# Tuning an antibody against an Activator of Hsp90 ATPase homologue

The target is an Activator of Hsp90 ATPase homologue 1/2-like C-terminal domain-containing protein from the Bacteroidota/Chlorobiota group.

Target sequence: MDSFELTCVFPVSASYLYNAWLDSETHSLFTGGMAAIEPRIDSYFTAWNGYITGKIVELDPPKRILMHWRTTDFPAEAENSLLELTLEEISSGCQLTLRHTEIPKGQGSQYLKGWDLHYFIPMKVYFSTLLN

Starting antibody Fv, numbered sequentially along each chain: VH: EVKLVESGGGLVKPGGSLKLSCAASGFTFDEDFMSWVRQTPEKRLEWVATIAQNGSFKYSLDSVKGRFTFFRDNARNTLYLQMSSLRSEDTAMYFCSRNMVGRPGDYWGQGTLVTVSS VL: DVLMTQTPLSLPVGLGDQASISCRSSQSLEGAFGGKALEWYLQKPGQSPKLLIYKVDKLASGVPDRFSGSGSGTDFTLKISRVEAEDLGVYYCFQSFGLTFTFGGGTKLEIK

Structure prediction before any mutation:
Amino acid sequence: MDSFELTCVFPVSASYLYNAWLDSETHSLFTGGMAAIEPRIDSYFTAWNGYITGKIVELDPPKRILMHWRTTDFPAEAENSLLELTLEEISSGCQLTLRHTEIPKGQGSQYLKGWDLHYFIPMKVYFSTLLN
Amino acid sequence: EVKLVESGGGLVKPGGSLKLSCAASGFTFDEDFMSWVRQTPEKRLEWVATIAQNGSFKYSLDSVKGRFTFFRDNARNTLYLQMSSLRSEDTAMYFCSRNMVGRPGDYWGQGTLVTVSS
Amino acid sequence: DVLMTQTPLSLPVGLGDQASISCRSSQSLEGAFGGKALEWYLQKPGQSPKLLIYKVDKLASGVPDRFSGSGSGTDFTLKISRVEAEDLGVYYCFQSFGLTFTFGGGTKLEIK
């Protein structure tokens, strides 16, 4: 099993980021791929045009989101990975800590790159445009 | 056995309206993205719209935004396309499609013909 | 929008010949999430399109292994090692990277 932790800072409040992640329209816009997600424990979600699927496990608004998470690259028999987002208010905005564990062996580096290229970078662009 | 059956096509004048339906069976309809795709008389394929499993997000071709409304009724396993302000360039065979994003189970109906002509 | 350009537009072949169809995108389709979102469809006469290949090089269920896909970035290829009569029809490449999806213009595979 592979695992990693990433940290990134965004120029919005923790509450704004929490709600944006859990909203289908906003999540779709900040990634550039279609998402279907809602803020309800045990609900199923998709992201990136169905490449990503999962289930909401725990919610602690606006601080924490815990999800079961997989992609179409997971082995068919593999259990879902665990994705935890922790959001902390700081003077310059929100610090997001992303902890991704129970990843199928050998896939960790792929998702490490994916979080940066397809989430953090476009999220920075998206949230920065809101300052206008 | 997966089945997608489109209906509601026909001849309509420019500026007119038409409602297409897609009846689905043989799979768990509310777990899949559904799309509308059209094929022009020149045999070009154009993606028109995609709707998420529960209808919570929809996205469409820019040229149909504001003119086409699409929605699904998961209780009746049916996908809809409400077209208004129709133009001659909307003339096409309209297909509904299950999962177009490189997933196993990608499947297309047989299509319903929409002709927009004076 | 991502423009998808297919060549050739028409490909006459003899039965048993090798066939090769090219698809070029106006933007790279590379990505760690949702990357390799390049598909090939076959539309036989009088039928709706059917998925042949997904994720650039993976065969859809029931597709014979004489079909193969390859490519990366902006350049993609579909190959048929030995053409059979059931392979005749129009082939379309398709990209589903991001929020808008586009098809290539099609390549008609036909008997010489």
């Amino acid at each position: 099993m592979d695992s990693f932790e990433l940290t990134c800072v965004f120029p919005v409040s923790a509450s704004y980021l929490y709600n944006a992640w859990l909203d289908s329209e906003t999540h779709s816009l900040f990634t550039g791929g279609m998402a279907a997600i809602e803020p309800r424990i045990d609900s199923y979600f998709t992201a990136w045009n169905g490449y990503i699927t999962g289930k909401i496990v725990e919610l602690d608004p606006p601080k924490r989101i815990l999800m079961h998470w997989r992609t179409t690259d997971f082995p068919a028999e593999a259990e879902n990975s665990l994705l935890e987002l922790t959001l902390e208010e700081i003077s310059s905005g929100c610090q997001l800590t992303l902890r991704h564990t129970e990843i199928p062996k050998g896939q960790g580096s792929q998702y490490l790159k994916g979080w940066d290229l397809h989430y953090f970078i476009p999220m920075k662009v998206y949230f920065s445009t809101l300052l206008n | 056995e997966v089945k997608l059956v489109e209906s509601g096509g026909g001849l309509v004048k420019p500026g007119g309206s038409l409602k297409l339906s897609c009846a689905a069976s043989g799979f768990t309809f509310d777990e899949d993205f559904m799309s509308w795709v059209r094929q022009t008389p020149e045999k070009r394929l154009e993606w028109v719209a995609t709707i998420a499993q529960n209808g919570s997000f929809k996205y469409s071709l820019d040229s149909v935004k504001g003119r086409f409304t699409f929605f699904r009724d998961n209780a009746r396993n049916t996908l809809y396309l409400q077209m208004s302000s129709l133009r001659s360039e909307d003339t096409a065979m309209y297909f509904c499609s299950r999962n177009m994003v490189g997933r196993p189970g990608d499947y297309w109906g047989q299509g319903t013909l929409v002709t927009v002509s004076s | 929008d991502v423009l998808m350009t297919q060549t050739p537009l028409s490909l006459p072949v003899g039965l048993g010949d090798q066939a090769s169809i090219s698809c070029r995108s106006s933007q790279s389709l590379e990505g760690a999430f949702g990357g390799k979102a390049l598909e090939w469809y076959l539309q036989k006469p009088g039928q709706s399109p059917k998925l042949l290949i997904y994720k650039v090089d993976k065969l859809a269920s029931g597709v014979p292994d004489r079909f193969s896909g390859s490519g990366s970035g902006t350049d993609f290829t579909l190959k048929i090692s030995r053409v059979e009569a059931e392979d005749l029809g129009v082939y379309y490449c398709f990209q589903s990277f991001g929020l808008t999806f586009t098809f290539g213009g099609g390549t008609k595979l036909e008997i010489k």

Every structure and outcome here is a computed prediction, with no experiment to confirm it.

## Design 1

Under VH p.Phe33Tyr / VL p.Ala32Pro / VL p.Phe97Leu, the interface is predicted to become stronger. VH Tyr33 keeps phenylalanine's contacts and, now bearing a hydroxyl, hydrogen-bonds to target Thr46 and the Met34 backbone. VL Pro32 rests against target Trp48 and His118, whereas alanine met Lys113 and hydrogen-bonded to His118. VL Leu97 stays peripheral. The credit cannot be divided, and all three mutations enter the parent sequence, the base for further changes.

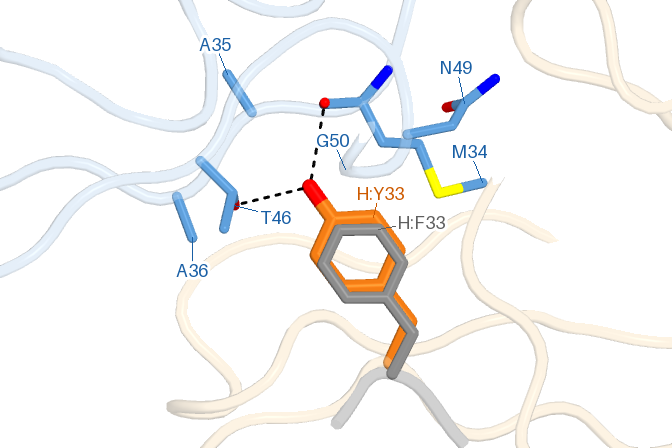
VH p.Phe33Tyr, old side chain gray and new orange, with target Met34, Thr46 and Asn49 in blue. The close-ups each come from a single predicted structure, whose polar contacts are dashed; the description keeps to bonds found in a majority of the models.

## Design 2

Per the model, VH p.Phe57Gln / VH p.Met100Asp / VL p.Leu29Val probably lowers affinity sharply. VH Gln57 hydrogen-bonds to the target's Glu25 backbone but loses the ring's contact with Ser28. VH Asp100 gives up methionine's contact with target Gly50, and neighboring VH Val101 loses its backbone bond to target Asn49. VL residue 29 stays off the interface. Polar groups may be poor substitutes for the lost packing.

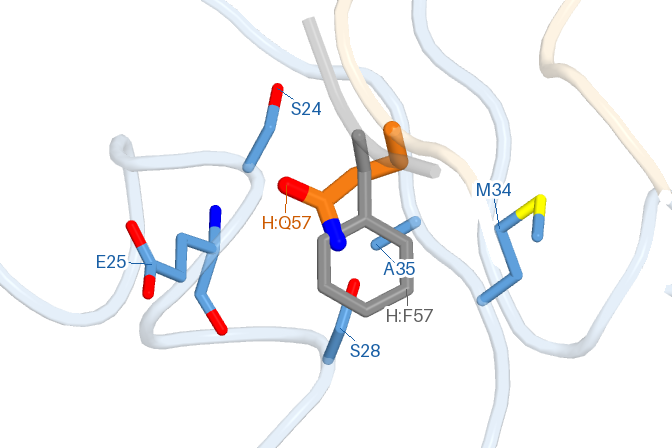
VH p.Phe57Gln with target Ser24, Glu25, Ser28 and Met34.

## Design 3

The VH p.Ser56Arg / VL p.Gly31Leu variant is a worse predicted binder than the parent sequence. VH Arg56 trades serine's hydrogen bond to target Ser24 for a salt bridge with Asp23. VL Leu31 reaches target Tyr51, where glycine only grazed His118. These reasonable-looking contacts do not explain the decline.

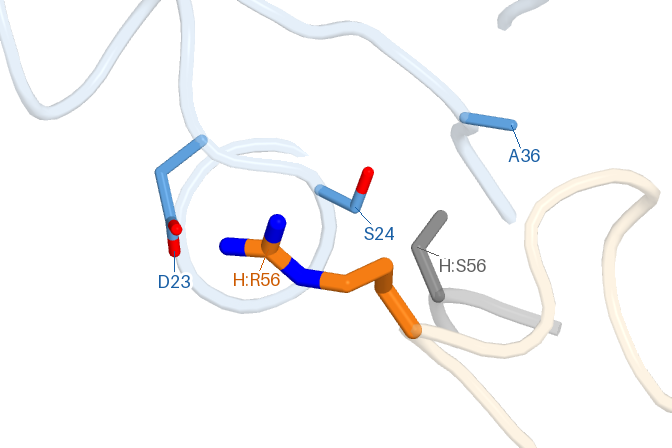
VH p.Ser56Arg with target Asp23, Ser24 and Ala36.

## Design 4

Next comes VL p.Phe33Met / VL p.Lys55Gln / VL p.Phe101Val, and the modelled result is a looser binder. VL Met33 still occupies the aromatic pocket around target Trp69 and Trp115, but misses Ile52. Neutral VL Gln55 holds target Thr72 while losing the Asp73 salt bridge, and the smaller VL Val101 falls short of target Asn49. Any of these losses could matter.

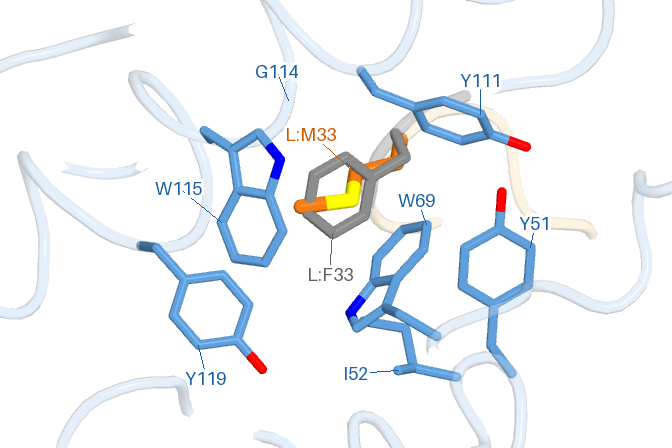
VL p.Phe33Met with target Tyr51, Ile52, Trp69 and Trp115.

## Design 5

VH p.Gly102Asn / VL p.Phe101Tyr weakens predicted binding. VL Tyr101 adds a hydrogen bond to its packing against target Asn49, while VH Asn102, like glycine, only skims the surface. VH Phe57 slips off target Ser24, but the contacts offer no clear cause.

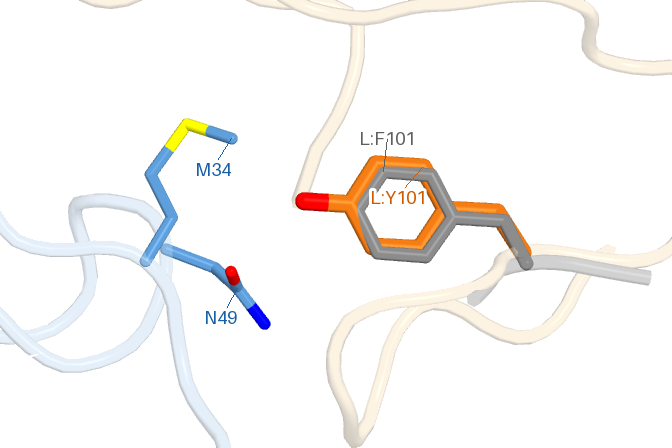
VL p.Phe101Tyr with target Met34 and Asn49.

## Design 6

Under VH p.Tyr33Val / VH p.Phe57His / VH p.Met100Lys, the interface is expected to become far weaker. The antibody cannot be placed reliably, so its new contacts are unknown. Removing tyrosine's hydrogen bonds to target Met34 and Thr46 while making two hydrophobic residues polar plausibly takes away too much.

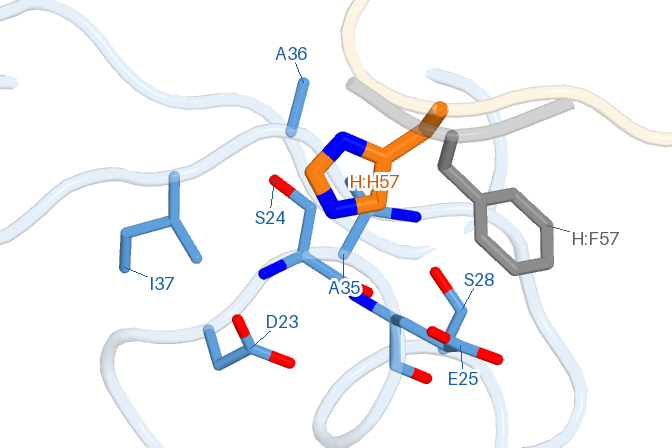
VH p.Phe57His, overlaid on the parent's pose, with target Ser24, Glu25 and Ser28.

## Design 7

According to the model, VH p.Phe57Trp / VL p.Pro32Glu probably cuts affinity severely. No dependable binding arrangement emerges. Tryptophan may crowd the target helix carrying Ser24 and Ser28, and a charged glutamate may sit poorly where proline met target Trp48.

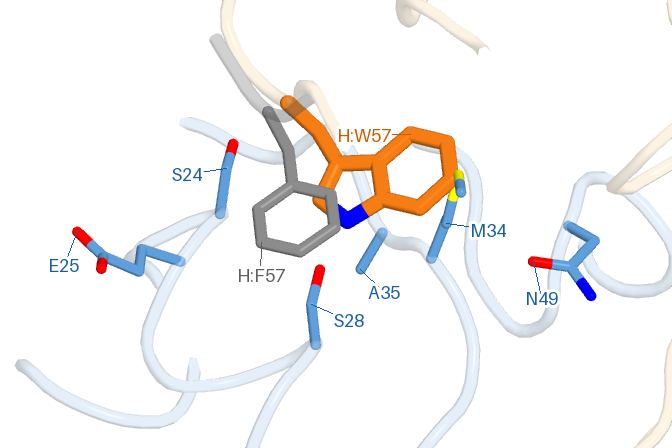
VH p.Phe57Trp, overlaid on the parent's pose, with target Ser24, Ser28 and Met34.

## Design 8

The VH p.Ser56Asn / VH p.Val101Gly / VH p.Arg103Ile variant is computed to bind worse than the parent sequence. VH Asn56 preserves the hydrogen bond to target Ser24. In CDR-H3, however, VH Gly101 loses valine's backbone bond to target Asn49 and its packing with Asn49 and Tyr51. VH Ile103 abandons arginine's hold on target Gly50 and Thr72.

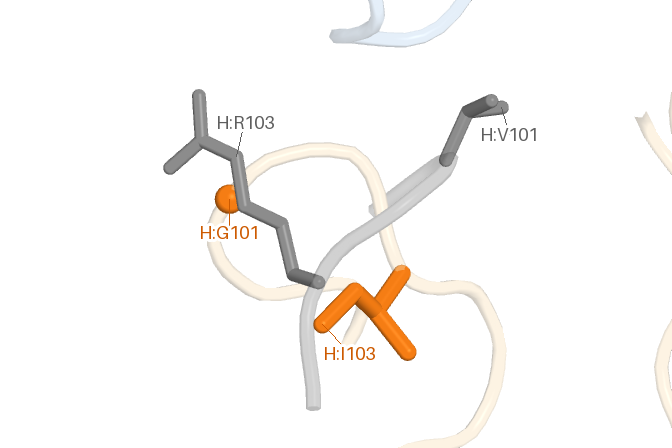
VH p.Val101Gly / VH p.Arg103Ile, with the parent overlaid on the new pose.

## Design 9

With VH p.Val101Gly / VH p.Arg103Leu under evaluation, the prediction is a looser binder. The same CDR-H3 contacts disappear, this time with VH Ser56 untouched. Glycine may make the loop too flexible, and leucine's side chain cannot donate a hydrogen bond to the target's Gly50 backbone. Their effects remain unseparated.

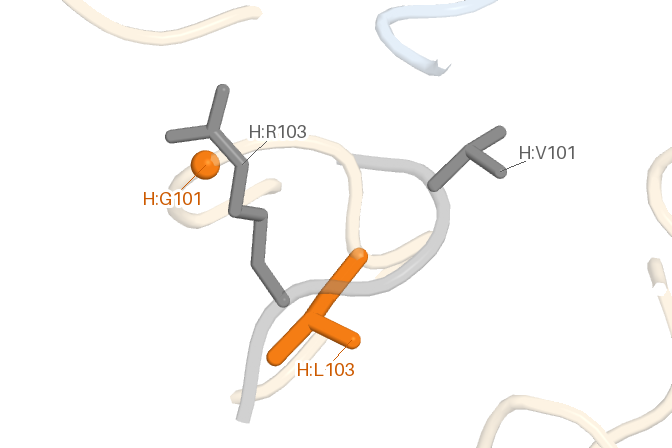
VH p.Val101Gly / VH p.Arg103Leu, with the parent overlaid on the new pose.

## Design 10

VH p.Met100Glu / VL p.Phe101Tyr weakens modelled binding. VL Tyr101 again hydrogen-bonds to target Asn49, but VH Glu100 leaves target Gly50, and VH Val101 loses its backbone bond to target Asn49. The echo of design 2 suggests that an acid at VH position 100 unsettles the loop.

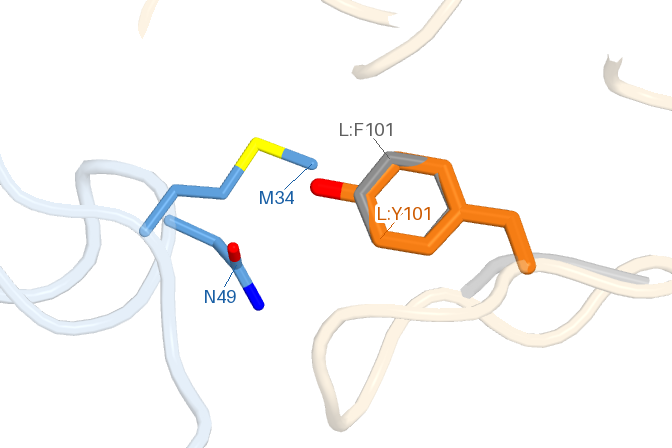
VL p.Phe101Tyr beside target Met34 and Asn49.

## Design 11

Under VH p.Val101Asn / VL p.Pro32Met / VL p.Lys55Asn, the predicted interface becomes much weaker. VL Met32 keeps proline's partners and adds target Thr31 and Tyr119. Yet VH Asn101 detaches from target Asn49 and Tyr51, and VL Asn55 forfeits the salt bridge to target Asp73. The extra packing apparently fails to compensate.

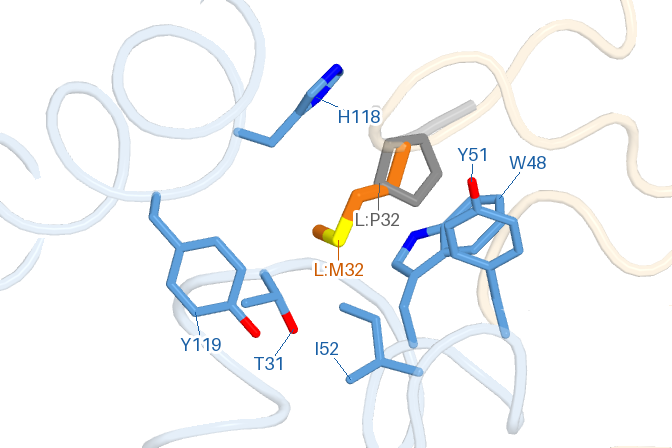
VL p.Pro32Met with target Thr31, Trp48, His118 and Tyr119.

## Design 12

Per the model, VH p.Tyr33Trp / VH p.Phe57Trp / VH p.Arg103Phe probably lowers affinity greatly. The complex is too uncertain to read contacts from. Both original rings lean on target Met34, so two tryptophans may overfill that area, while phenylalanine lacks arginine's hydrogen-bonding group.

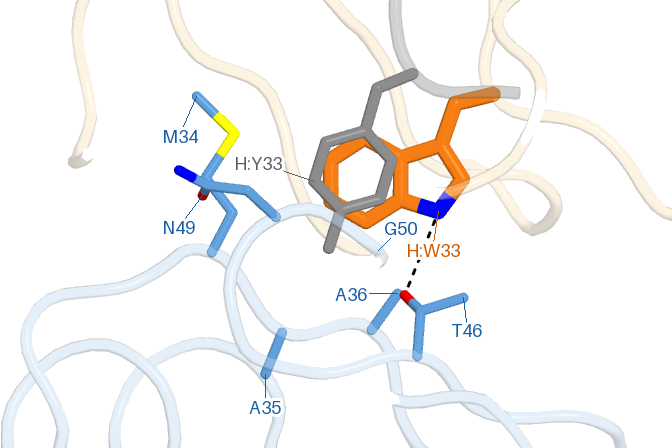
VH p.Tyr33Trp with target Met34, Thr46 and Asn49.

## Design 13

The VH p.Ala52Pro / VH p.Ser56Arg / VL p.Phe101Leu variant is a better predicted binder than the parent sequence, which is still design 1. VH Pro52 settles against target Met34, where alanine only brushed Ala36. VH Arg56 leaves target Ser24 for a salt bridge, now with Glu38 rather than design 3's Asp23. VH Asn54 takes over bonding to target Ser24, and VH Phe57 reaches target Leu29. A better-seated CDR-H2 may outweigh VL Leu101's fainter contact with target Asn49. All three mutations carry forward.

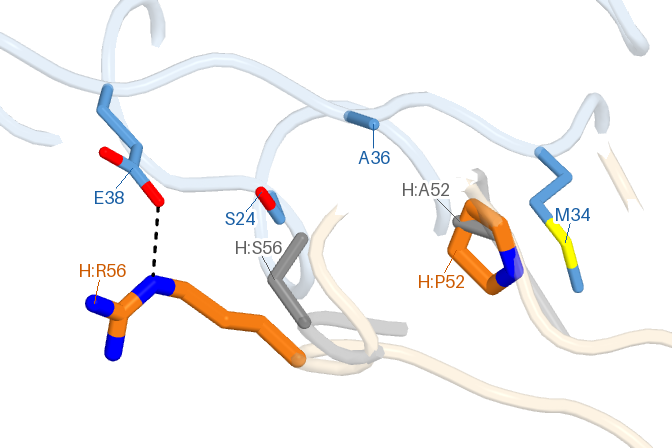
VH p.Ala52Pro / VH p.Ser56Arg with target Ser24, Met34, Ala36 and Glu38.

## Design 14

Here the test is VH p.Phe57Lys / VH p.Gly102Leu / VL p.Leu99Tyr, and the result is modelled as a looser binder than the new parent sequence. VH Lys57 retains only target Glu25 from the ring's broad footprint. VL Tyr99 hydrogen-bonds to the target backbone at Ser28 and Leu29, but surrenders leucine's backbone bond with Gly32 and its contact with Met34. VH Leu102 finds no lasting partner. Thinner packing around target Met34 is a plausible cause.

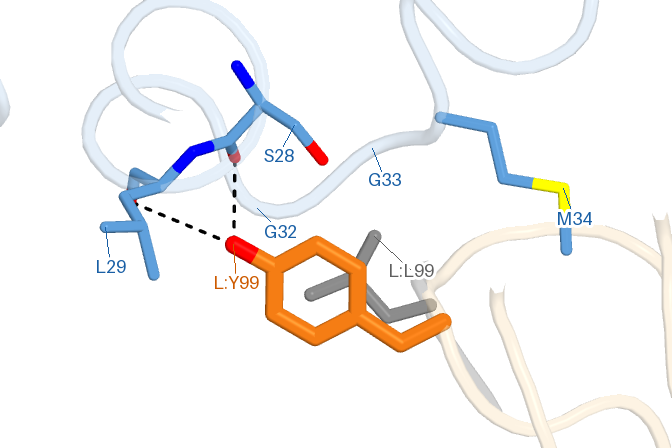
VL p.Leu99Tyr with target Ser28, Leu29, Gly32 and Met34.

## Design 15

VH p.Gly55Ser / VL p.Gly31Leu strengthens predicted binding, and both mutations are kept. VL Leu31 lays a hydrophobic side chain, which glycine lacked, against target Trp48 and Tyr51, and the VL Pro32 backbone gains a hydrogen bond to that tyrosine. VH residue 55 makes no stable contact before or after, so leucine looks the likelier contributor, though it is never tested alone. It also appears in the weaker design 3, suggesting that context matters.

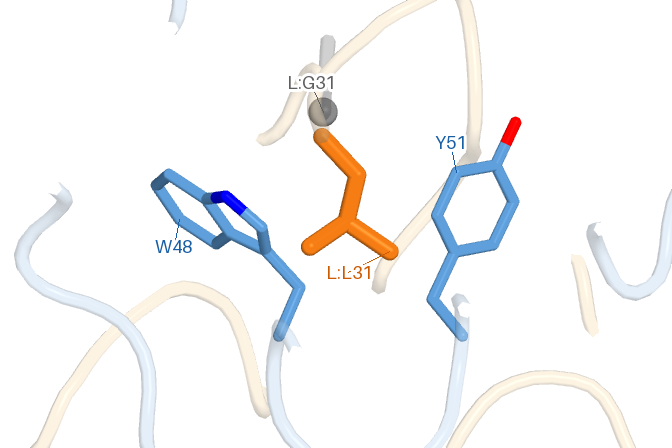
VL p.Gly31Leu with target Trp48 and Tyr51.

## What this target wants

Design 15 is the best overall. It also carries the mutations of designs 1 and 13, and is predicted to bind far better than the start.

Final sequence: VH: EVKLVESGGGLVKPGGSLKLSCAASGFTFDEDYMSWVRQTPEKRLEWVATIPQNSRFKYSLDSVKGRFTFFRDNARNTLYLQMSSLRSEDTAMYFCSRNMVGRPGDYWGQGTLVTVSS VL: DVLMTQTPLSLPVGLGDQASISCRSSQSLELPFGGKALEWYLQKPGQSPKLLIYKVDKLASGVPDRFSGSGSGTDFTLKISRVEAEDLGVYYCFQSLGLTLTFGGGTKLEIK

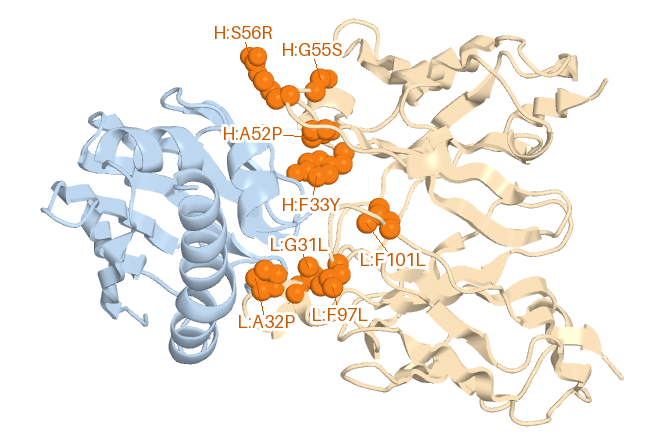
The final complex, target pale blue and binder pale orange, with side chains changed from the start as orange spheres.

The predictions favor hydrophobic packing on two patches. VL Phe33 fills the target's aromatic pocket, with VL Leu31 and Pro32 covering target Trp48 nearby. Target Met34 is surrounded by the single aromatic rings of VH Tyr33 and Phe57, plus nonpolar VH Pro52 and VL Leu99.

They also favor well-placed polar anchors: a hydroxyl at VH position 33, positive charges at VL Lys55 and VH Arg56 facing target Asp73 and Glu38 respectively, and VH Val101 and Arg103 bonding to the target backbone at Asn49 and Gly50.

Changes to avoid include replacing VH Phe57, charging VH position 100, neutralizing VL Lys55 and stripping the CDR-H3 anchors. Each is seen only alongside other mutations, so these preferences remain inferences.